# Edits to an antibody Fv against a Rap1a domain protein

The target was a Rap1a immunity protein domain-containing protein from Erythrobacteraceae.

Target sequence: MRAATLTIAAALAFAAPLHAQQGEDYTPAFSAEDDLDCAIFIGAIMAEMEAEMTPDNQIGLTSALTYFVGRYEAQRGTDLMQAFTDRYPVYLQRNPAEIEQTCSVRMRSFAARLQVSGSALTRLQPPRPAQQGDTAPQE

Starting Fv, with heavy (H:) and light (L:) chains each numbered sequentially: VH: QITLKESGPTLVKPTQTLTLTCTFSGFSLTSFSVGVSWIRQPPGKALEWLALITGNDNKINNPSLKSRLTVTKDTSKNQVVLTMTNMDPVDTATYYCARIQPFIGLLYWGQGTLVTVSS VL: DIQMTQSPSSLSTSVGDRVTITCRASQGFNFQYAWYQQKPGKAPKLLIYEATWRQSGVASRFSGSGSGTDFTFTISSLQPEDVATYFCQQRNANGTTFGQGTKLEIK

All structures were computed, and every binding outcome is a prediction from a modelled interface rather than a measurement.

## 1. Design with L:Q32P

The model suggested that L:Q32P left affinity far lower than before, so the starting Fv remained the working design. In CDR-L1, L:Gln32 had hydrogen-bonded to target Ser104, whereas the variant could not be placed reliably. Proline has no polar side chain and restricts the backbone, and either property may have mattered.

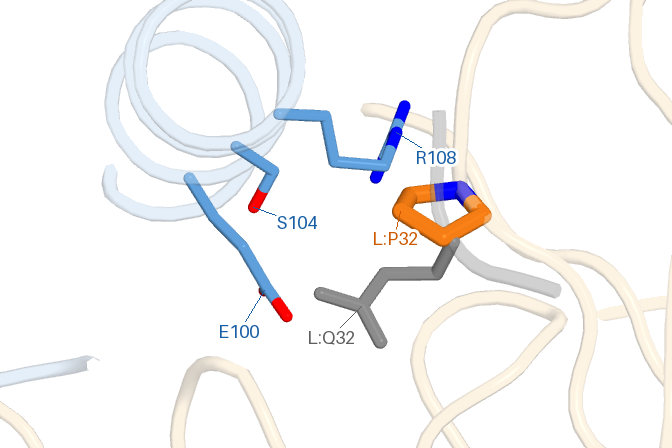
L:Q32P near target Glu100, Ser104 and Arg108, with the old side chain gray, the new one orange and target residues blue. The close-ups each come from a single predicted structure, whose polar contacts are dashed; the discussion ignores those that don't recur across predictions.

## 2. Design with H:S31H

Judged against the working design, H:S31H conferred diminished predicted binding and was dropped. H:Ser31 in CDR-H1 had formed a hydrogen bond with target Glu48. The histidine variant gave no dependable complex, leaving it unclear whether that bond or something particular to histidine was responsible.

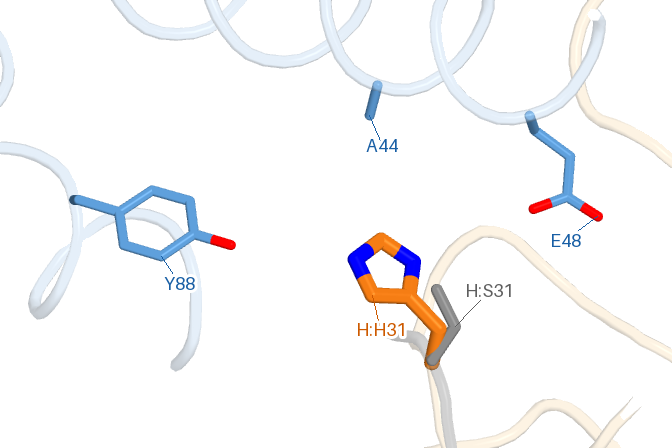
H:S31H beside target Ala44, Glu48 and Tyr88.

## 3. Design with L:F31G and L:A93P

L:F31G with L:A93P amounted to a neutral change in predicted binding, and neither was kept. L:Gly31 preserved the hydrogen bond to target Arg108, which came from the binder's backbone. In CDR-L3, L:Pro93 still lay against target Ala97, Glu98 and Gln101 but lost alanine's backbone bond to Gln101. H:Phe32 gained contact with target Arg94, possibly offsetting that loss.

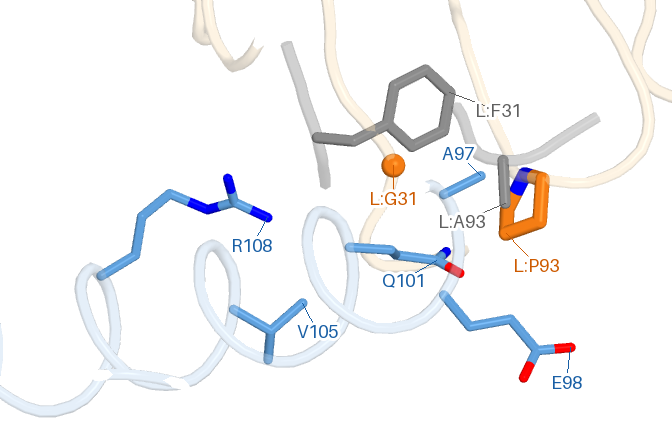
L:A93P and L:F31G with target Ala97, Glu98, Gln101, Val105 and Arg108.

## 4. Design with H:I104Y and L:F31Y

The binder was altered by H:I104Y and L:F31Y. Its predicted grip loosened, and both were discarded. H:Ile104 in CDR-H3 had rested against target Met49, and the L:Phe31 backbone had bonded to target Arg108. The new binding geometry was uncertain. Crowding by a larger tyrosine was plausible, but the effects of the edits could not be separated.

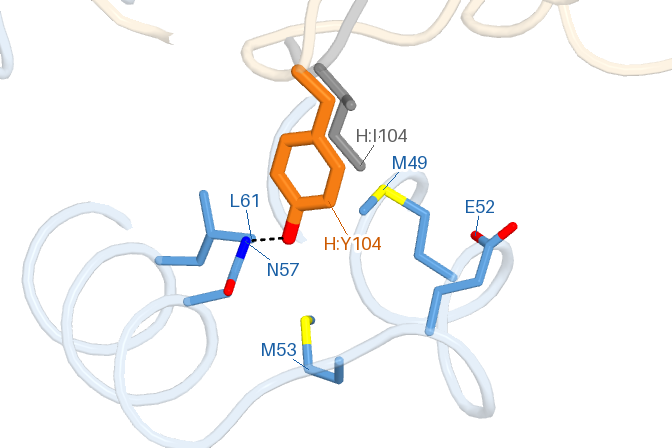
H:I104Y among target Met49, Glu52, Met53, Asn57 and Leu61.

## 5. Design with H:F32R and L:R91G

Modelling indicated that H:F32R with L:R91G left affinity much lower, and the working design stood. H:Phe32 had covered target Tyr91, Leu92 and Pro96, while L:Arg91 had formed a salt bridge with target Glu100. No trustworthy complex emerged. Placing a charge at a hydrophobic patch, removing the bridge, or both could have explained the loss.

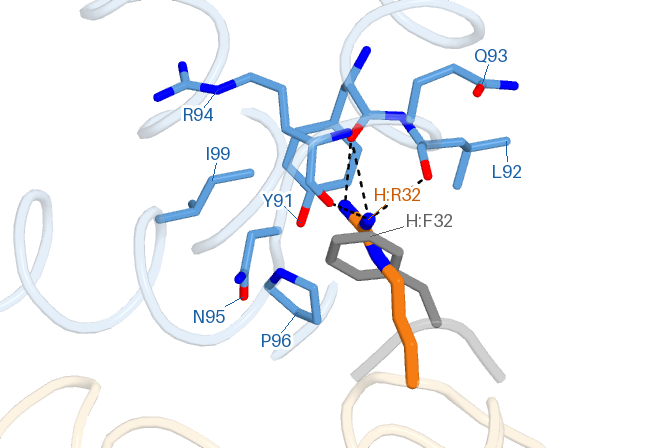
H:F32R beside target Tyr91, Leu92, Arg94, Pro96 and their neighbours.

## 6. Design with L:Q32K

Relative to the working design, L:Q32K conferred sharply diminished predicted binding and was rejected. The edit replaced the glutamine bonded to target Ser104, and the binder's placement became uncertain. Lysine may have been repelled by nearby target Arg108, but the similar result with proline suggested more simply that this site suited glutamine's neutral amide.

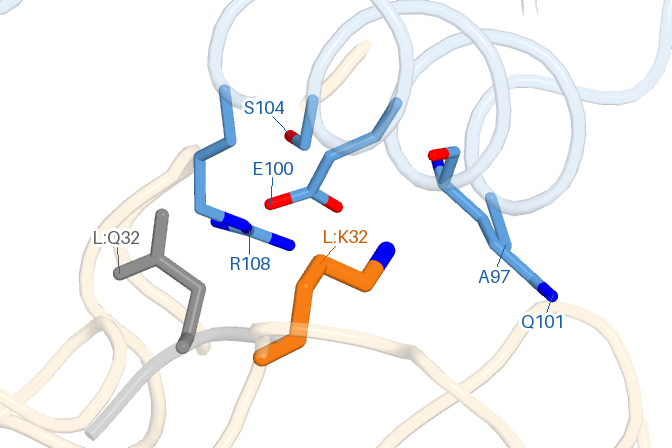
L:Q32K with target Ala97, Glu100, Gln101, Ser104 and Arg108.

## 7. Design with H:N58R and L:R91Y

H:N58R with L:R91Y represented a large downgrade to predicted binding and was not retained. H:Asn58 had hydrogen-bonded to target Asn95, and L:Arg91 had paired with target Glu100. The new contacts could not be assigned. Both designs lacking L:Arg91 fared badly, which pointed to its salt bridge, although each carried a second edit.

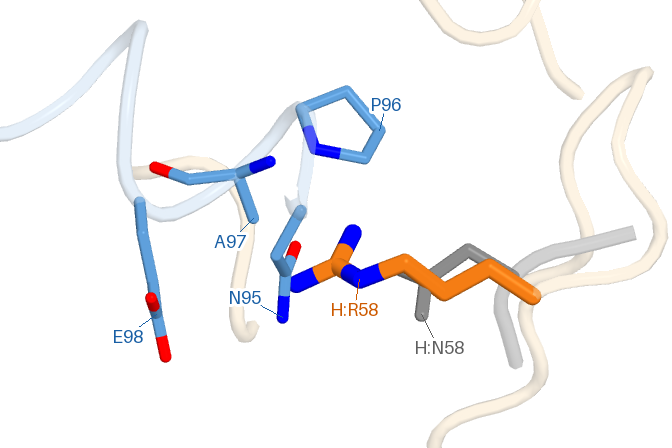
H:N58R, laid onto the earlier design's pose, near target Asn95, Pro96, Ala97 and Glu98.

## 8. Design with L:E50R

The binder received L:E50R. Its modelled hold on the target was greatly loosened, and the edit was dropped. L:Glu50 in CDR-L2 had made a salt bridge with target Arg108. The variant had no reliable bound arrangement, probably because reversing the charge turned an attraction into a repulsion.

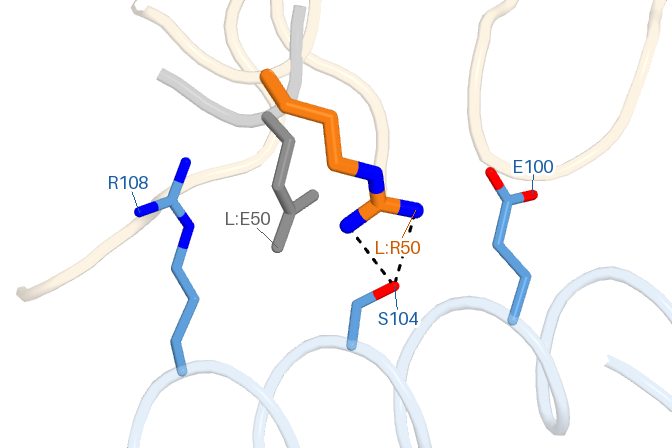
L:E50R near target Glu100, Ser104 and Arg108.

## 9. Design with H:R99Y and H:Y108N

The model put affinity far lower after H:R99Y and H:Y108N, so the starting Fv was still the working design. In CDR-H3, H:Arg99 had formed a salt bridge with target Glu48, and H:Tyr108 a hydrogen bond with target Glu52. The variant could not be positioned with confidence. This acidic surface may have needed the lost charge, the lost reach, or both.

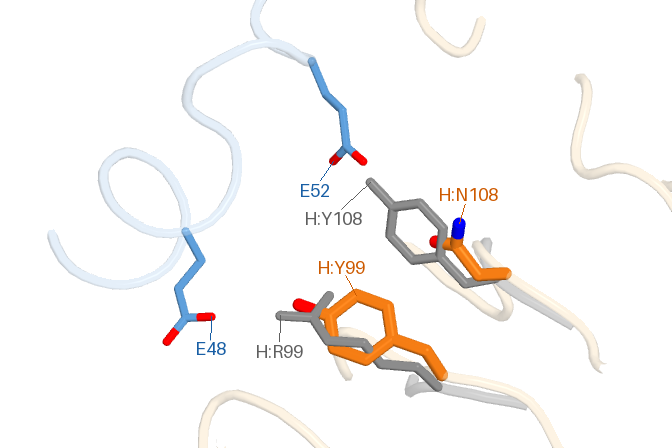
H:R99Y and H:Y108N, laid onto the earlier design's pose, with target Glu48 and Glu52.

## 10. Design with H:I104V

Compared with the working design, H:I104V conferred greatly improved predicted binding and was carried forward. H:Ile104 had touched target Met49, whereas the shorter valine made no consistent target contact. The binder shifted, bringing H:Phe32 against target Phe41 and Arg94, and H:Ser33 against Phe41. H:Leu107 parted from target Glu52, and L:Trp53 from target Asn57. The benefit therefore appeared indirect: less bulk in CDR-H3 may have let CDR-H1 settle onto hydrophobic surface, consistent with the poorer design containing H:Tyr104.

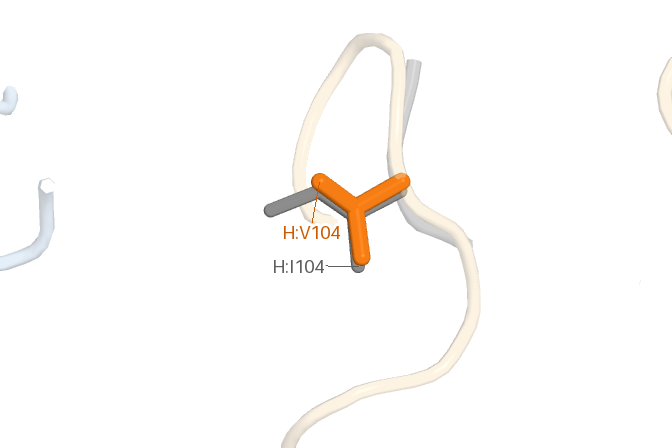
H:I104V, with the old binder laid onto the new pose and no target residue close enough to draw.

## 11. Design with H:T54Y

H:T54Y was an upgrade to predicted binding and joined H:I104V in the working design. In CDR-H2, H:Thr54 had contacted target Pro96, and tyrosine extended that contact to Ala97. The binder moved again, and L:Trp53 lost contact with target Phe14. The broad aromatic ring probably covered the start of this target helix more fully than threonine could.

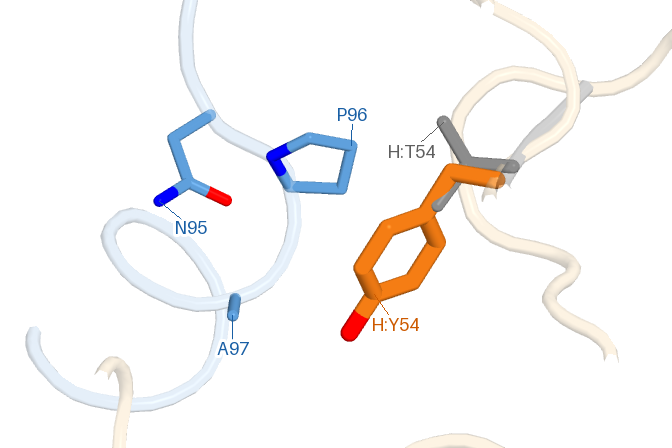
H:T54Y beside target Asn95, Pro96 and Ala97.

## 12. Design with H:S31R and H:Y108W

The binder was modified by H:S31R and H:Y108W. Its predicted grip stayed about the same, and neither was adopted. H:Arg31 leaned on target Glu48 without serine's hydrogen bond, and H:Trp108 lost tyrosine's bond to target Glu52 and found no lasting partner. H:Arg99 lost its salt bridge, by then to target Glu52, and H:Pro102 left target Met49. A new bond from H:Ser33 to target Glu48 may have compensated, but the contacts did not fully explain the tolerance.

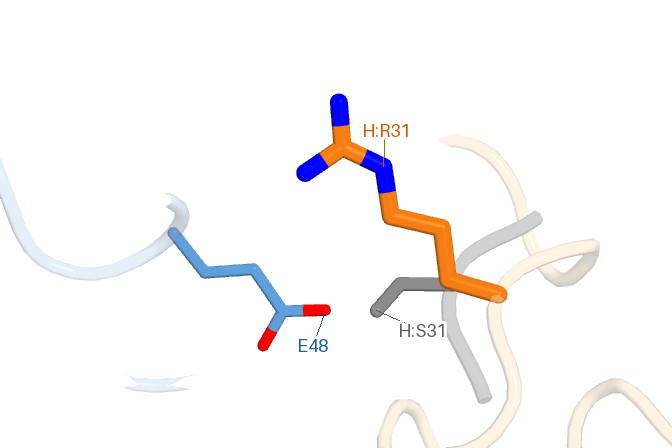
H:S31R next to target Glu48.

## 13. Design with H:F32P and L:N30L

The model suggested that H:F32P with L:N30L left affinity roughly where it was, so the working design was unchanged. H:Pro32 retained target Tyr91, Leu92 and Pro96 but gave up Phe41, Arg94 and Ile99. L:Leu30 kept target Val105 and added Gln101. As the binder shifted, gains such as H:Gln101 against target Met49 seemed to balance losses that included the bridge from H:Arg99 to target Glu52.

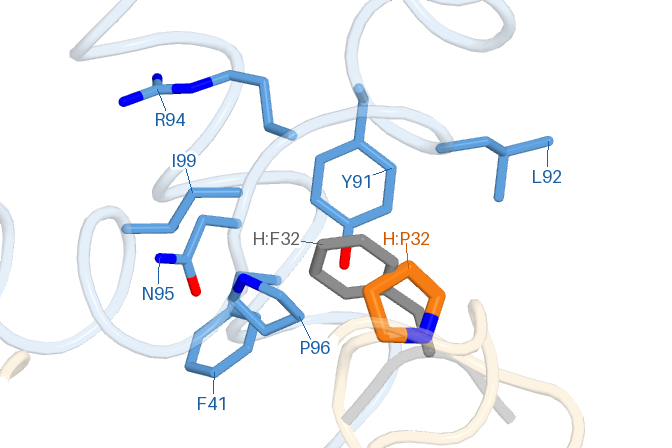
H:F32P among target Phe41, Tyr91, Leu92, Arg94, Pro96 and Ile99.

## 14. Design with H:F103M

Against the working design, H:F103M conferred weaker predicted binding and was set aside. H:Phe103 had filled a site formed by target Phe41, Ile42, Ile45, Leu61, Glu100, Cys103, Ser104 and Met107. Methionine kept only Ile45, Leu61, Met107 and the backbone bond to Glu100. The complex rearranged, with H:Arg99 switching from target Glu52 to Glu48 and H:Ser31 losing its hydrogen bond. A slender, flexible side chain apparently filled this pocket less well than a ring.

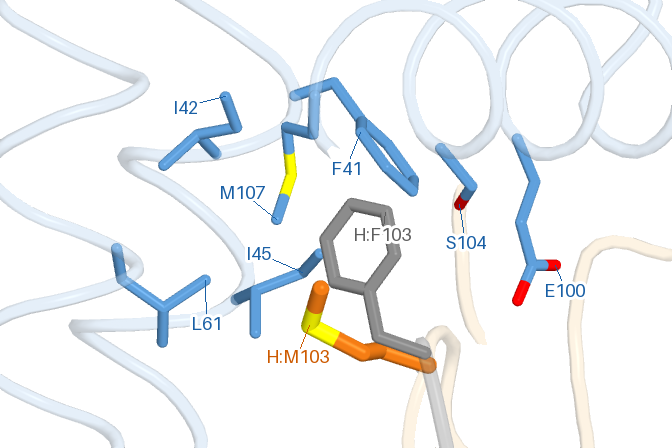
H:F103M with target Phe41, Ile42, Ile45, Leu61, Glu100, Ser104 and Met107.

## 15. Design with H:S33D

H:S33D counted as a downgrade to predicted binding and was not kept. H:Ser33 had sat against target Phe41 and Ile45, whereas aspartate only grazed target Ala44 and Pro96. In the shifted complex, H:Phe32 left target Phe41, and hydrogen bonds from H:Ser31 to target Glu48 and from H:Asn56 to the target Leu92 backbone disappeared. A carboxylate was probably ill suited to a hydrophobic patch bordered by acidic Glu48.

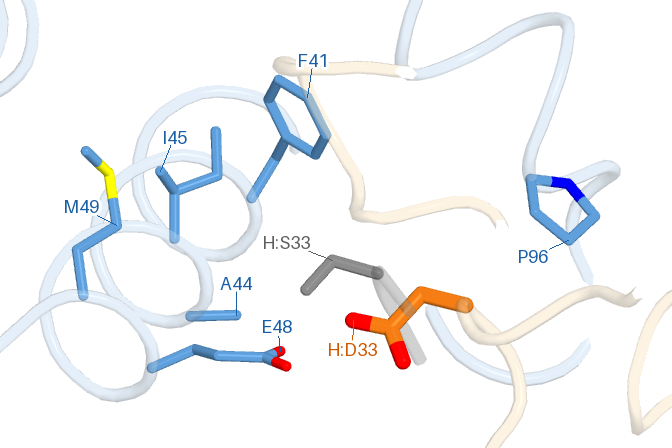
H:S33D near target Phe41, Ala44, Ile45, Glu48, Met49 and Pro96.

## 16. Design with H:F32M

The binder was altered by H:F32M. Its computed grip remained much as it was, and the working design stood. Methionine held target Tyr91, Leu92, Arg94 and Pro96 but not Phe41 or Ile99, while H:Ser33 gained a hydrogen bond to target Glu48. As with proline, nonpolar contact with the core of this patch seemed sufficient without an aromatic ring.

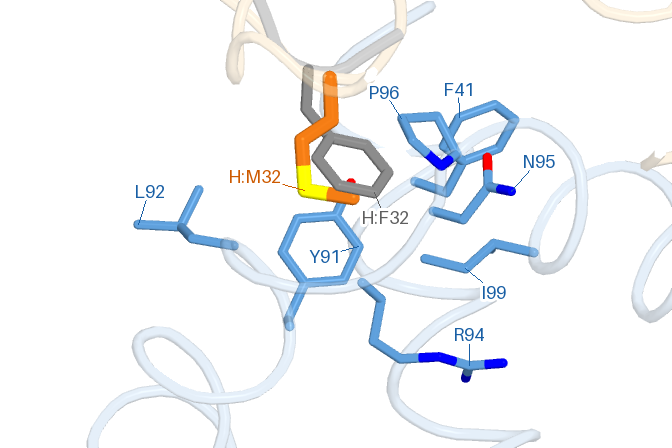
H:F32M among target Phe41, Tyr91, Leu92, Arg94, Pro96 and Ile99.

## 17. Design with H:F32I and H:S33V

Modelling indicated that H:F32I with H:S33V left affinity higher than before, and both were adopted. H:Ile32 kept target Tyr91, Leu92 and Pro96 from phenylalanine's wider footprint. H:Val33 met target Phe41 and Ile45, as serine had, and H:Asn58 gained a hydrogen bond to the target Gln93 backbone. Valine plausibly matched its hydrophobic neighbours better than serine or aspartate, but neither edit was tested alone.

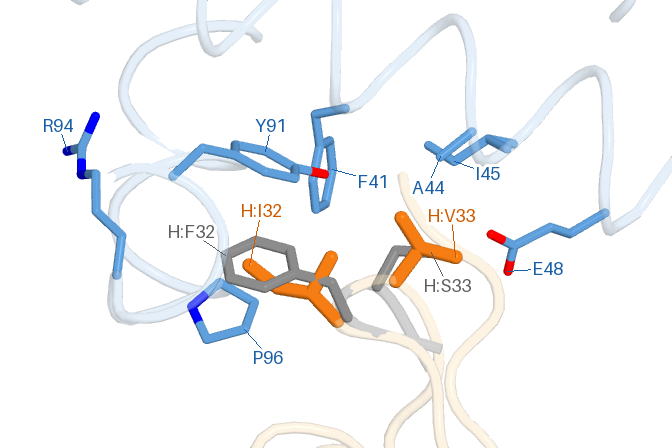
H:F32I and H:S33V with target Phe41, Ala44, Ile45, Glu48, Tyr91, Arg94 and Pro96.

## Final design and target preferences

The best design carried H:F32I, H:S33V, H:T54Y and H:I104V with an unchanged light chain, and was predicted to bind far better than the start, through a confidently modelled interface.

Final sequence: VH: QITLKESGPTLVKPTQTLTLTCTFSGFSLTSIVVGVSWIRQPPGKALEWLALIYGNDNKINNPSLKSRLTVTKDTSKNQVVLTMTNMDPVDTATYYCARIQPFVGLLYWGQGTLVTVSS VL: DIQMTQSPSSLSTSVGDRVTITCRASQGFNFQYAWYQQKPGKAPKLLIYEATWRQSGVASRFSGSGSGTDFTFTISSLQPEDVATYFCQQRNANGTTFGQGTKLEIK

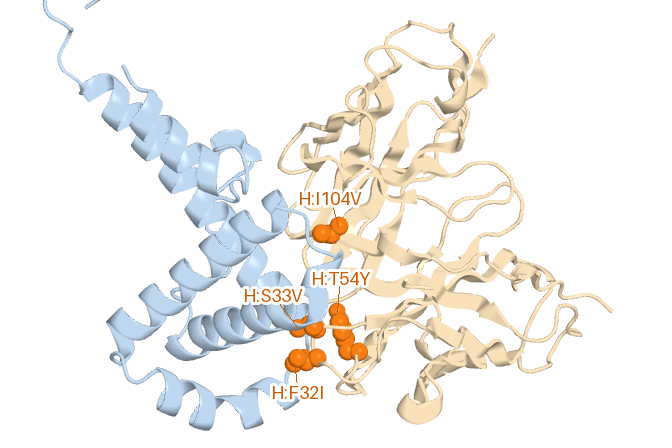
The final complex, with the target pale blue, the binder pale orange and side chains that differ from the start as orange spheres.

The predictions favored a hydrophobic centre, with aromatic H:Phe103 in the pocket around target Ile45, Leu61 and Met107. They also favored a small, uncharged residue at H:33 against target Phe41 and Ile45, and tyrosine at H:54 over target Pro96 and Ala97. Several nonpolar shapes served at H:32, while H:104 did best with compact valine.

Around this centre, the predictions favored complementary charges: L:Glu50 opposite target Arg108 and, on evidence from paired edits, L:Arg91 opposite target Glu100 and H:Arg99 near target Glu48 and Glu52. They also favored keeping L:Gln32, although its hydrogen bond was not among the final contacts. They weighed against removing or reversing those charges, and against proline or lysine at L:32, histidine at H:31, aspartate at H:33, methionine at H:103 and, probably, added bulk at H:104.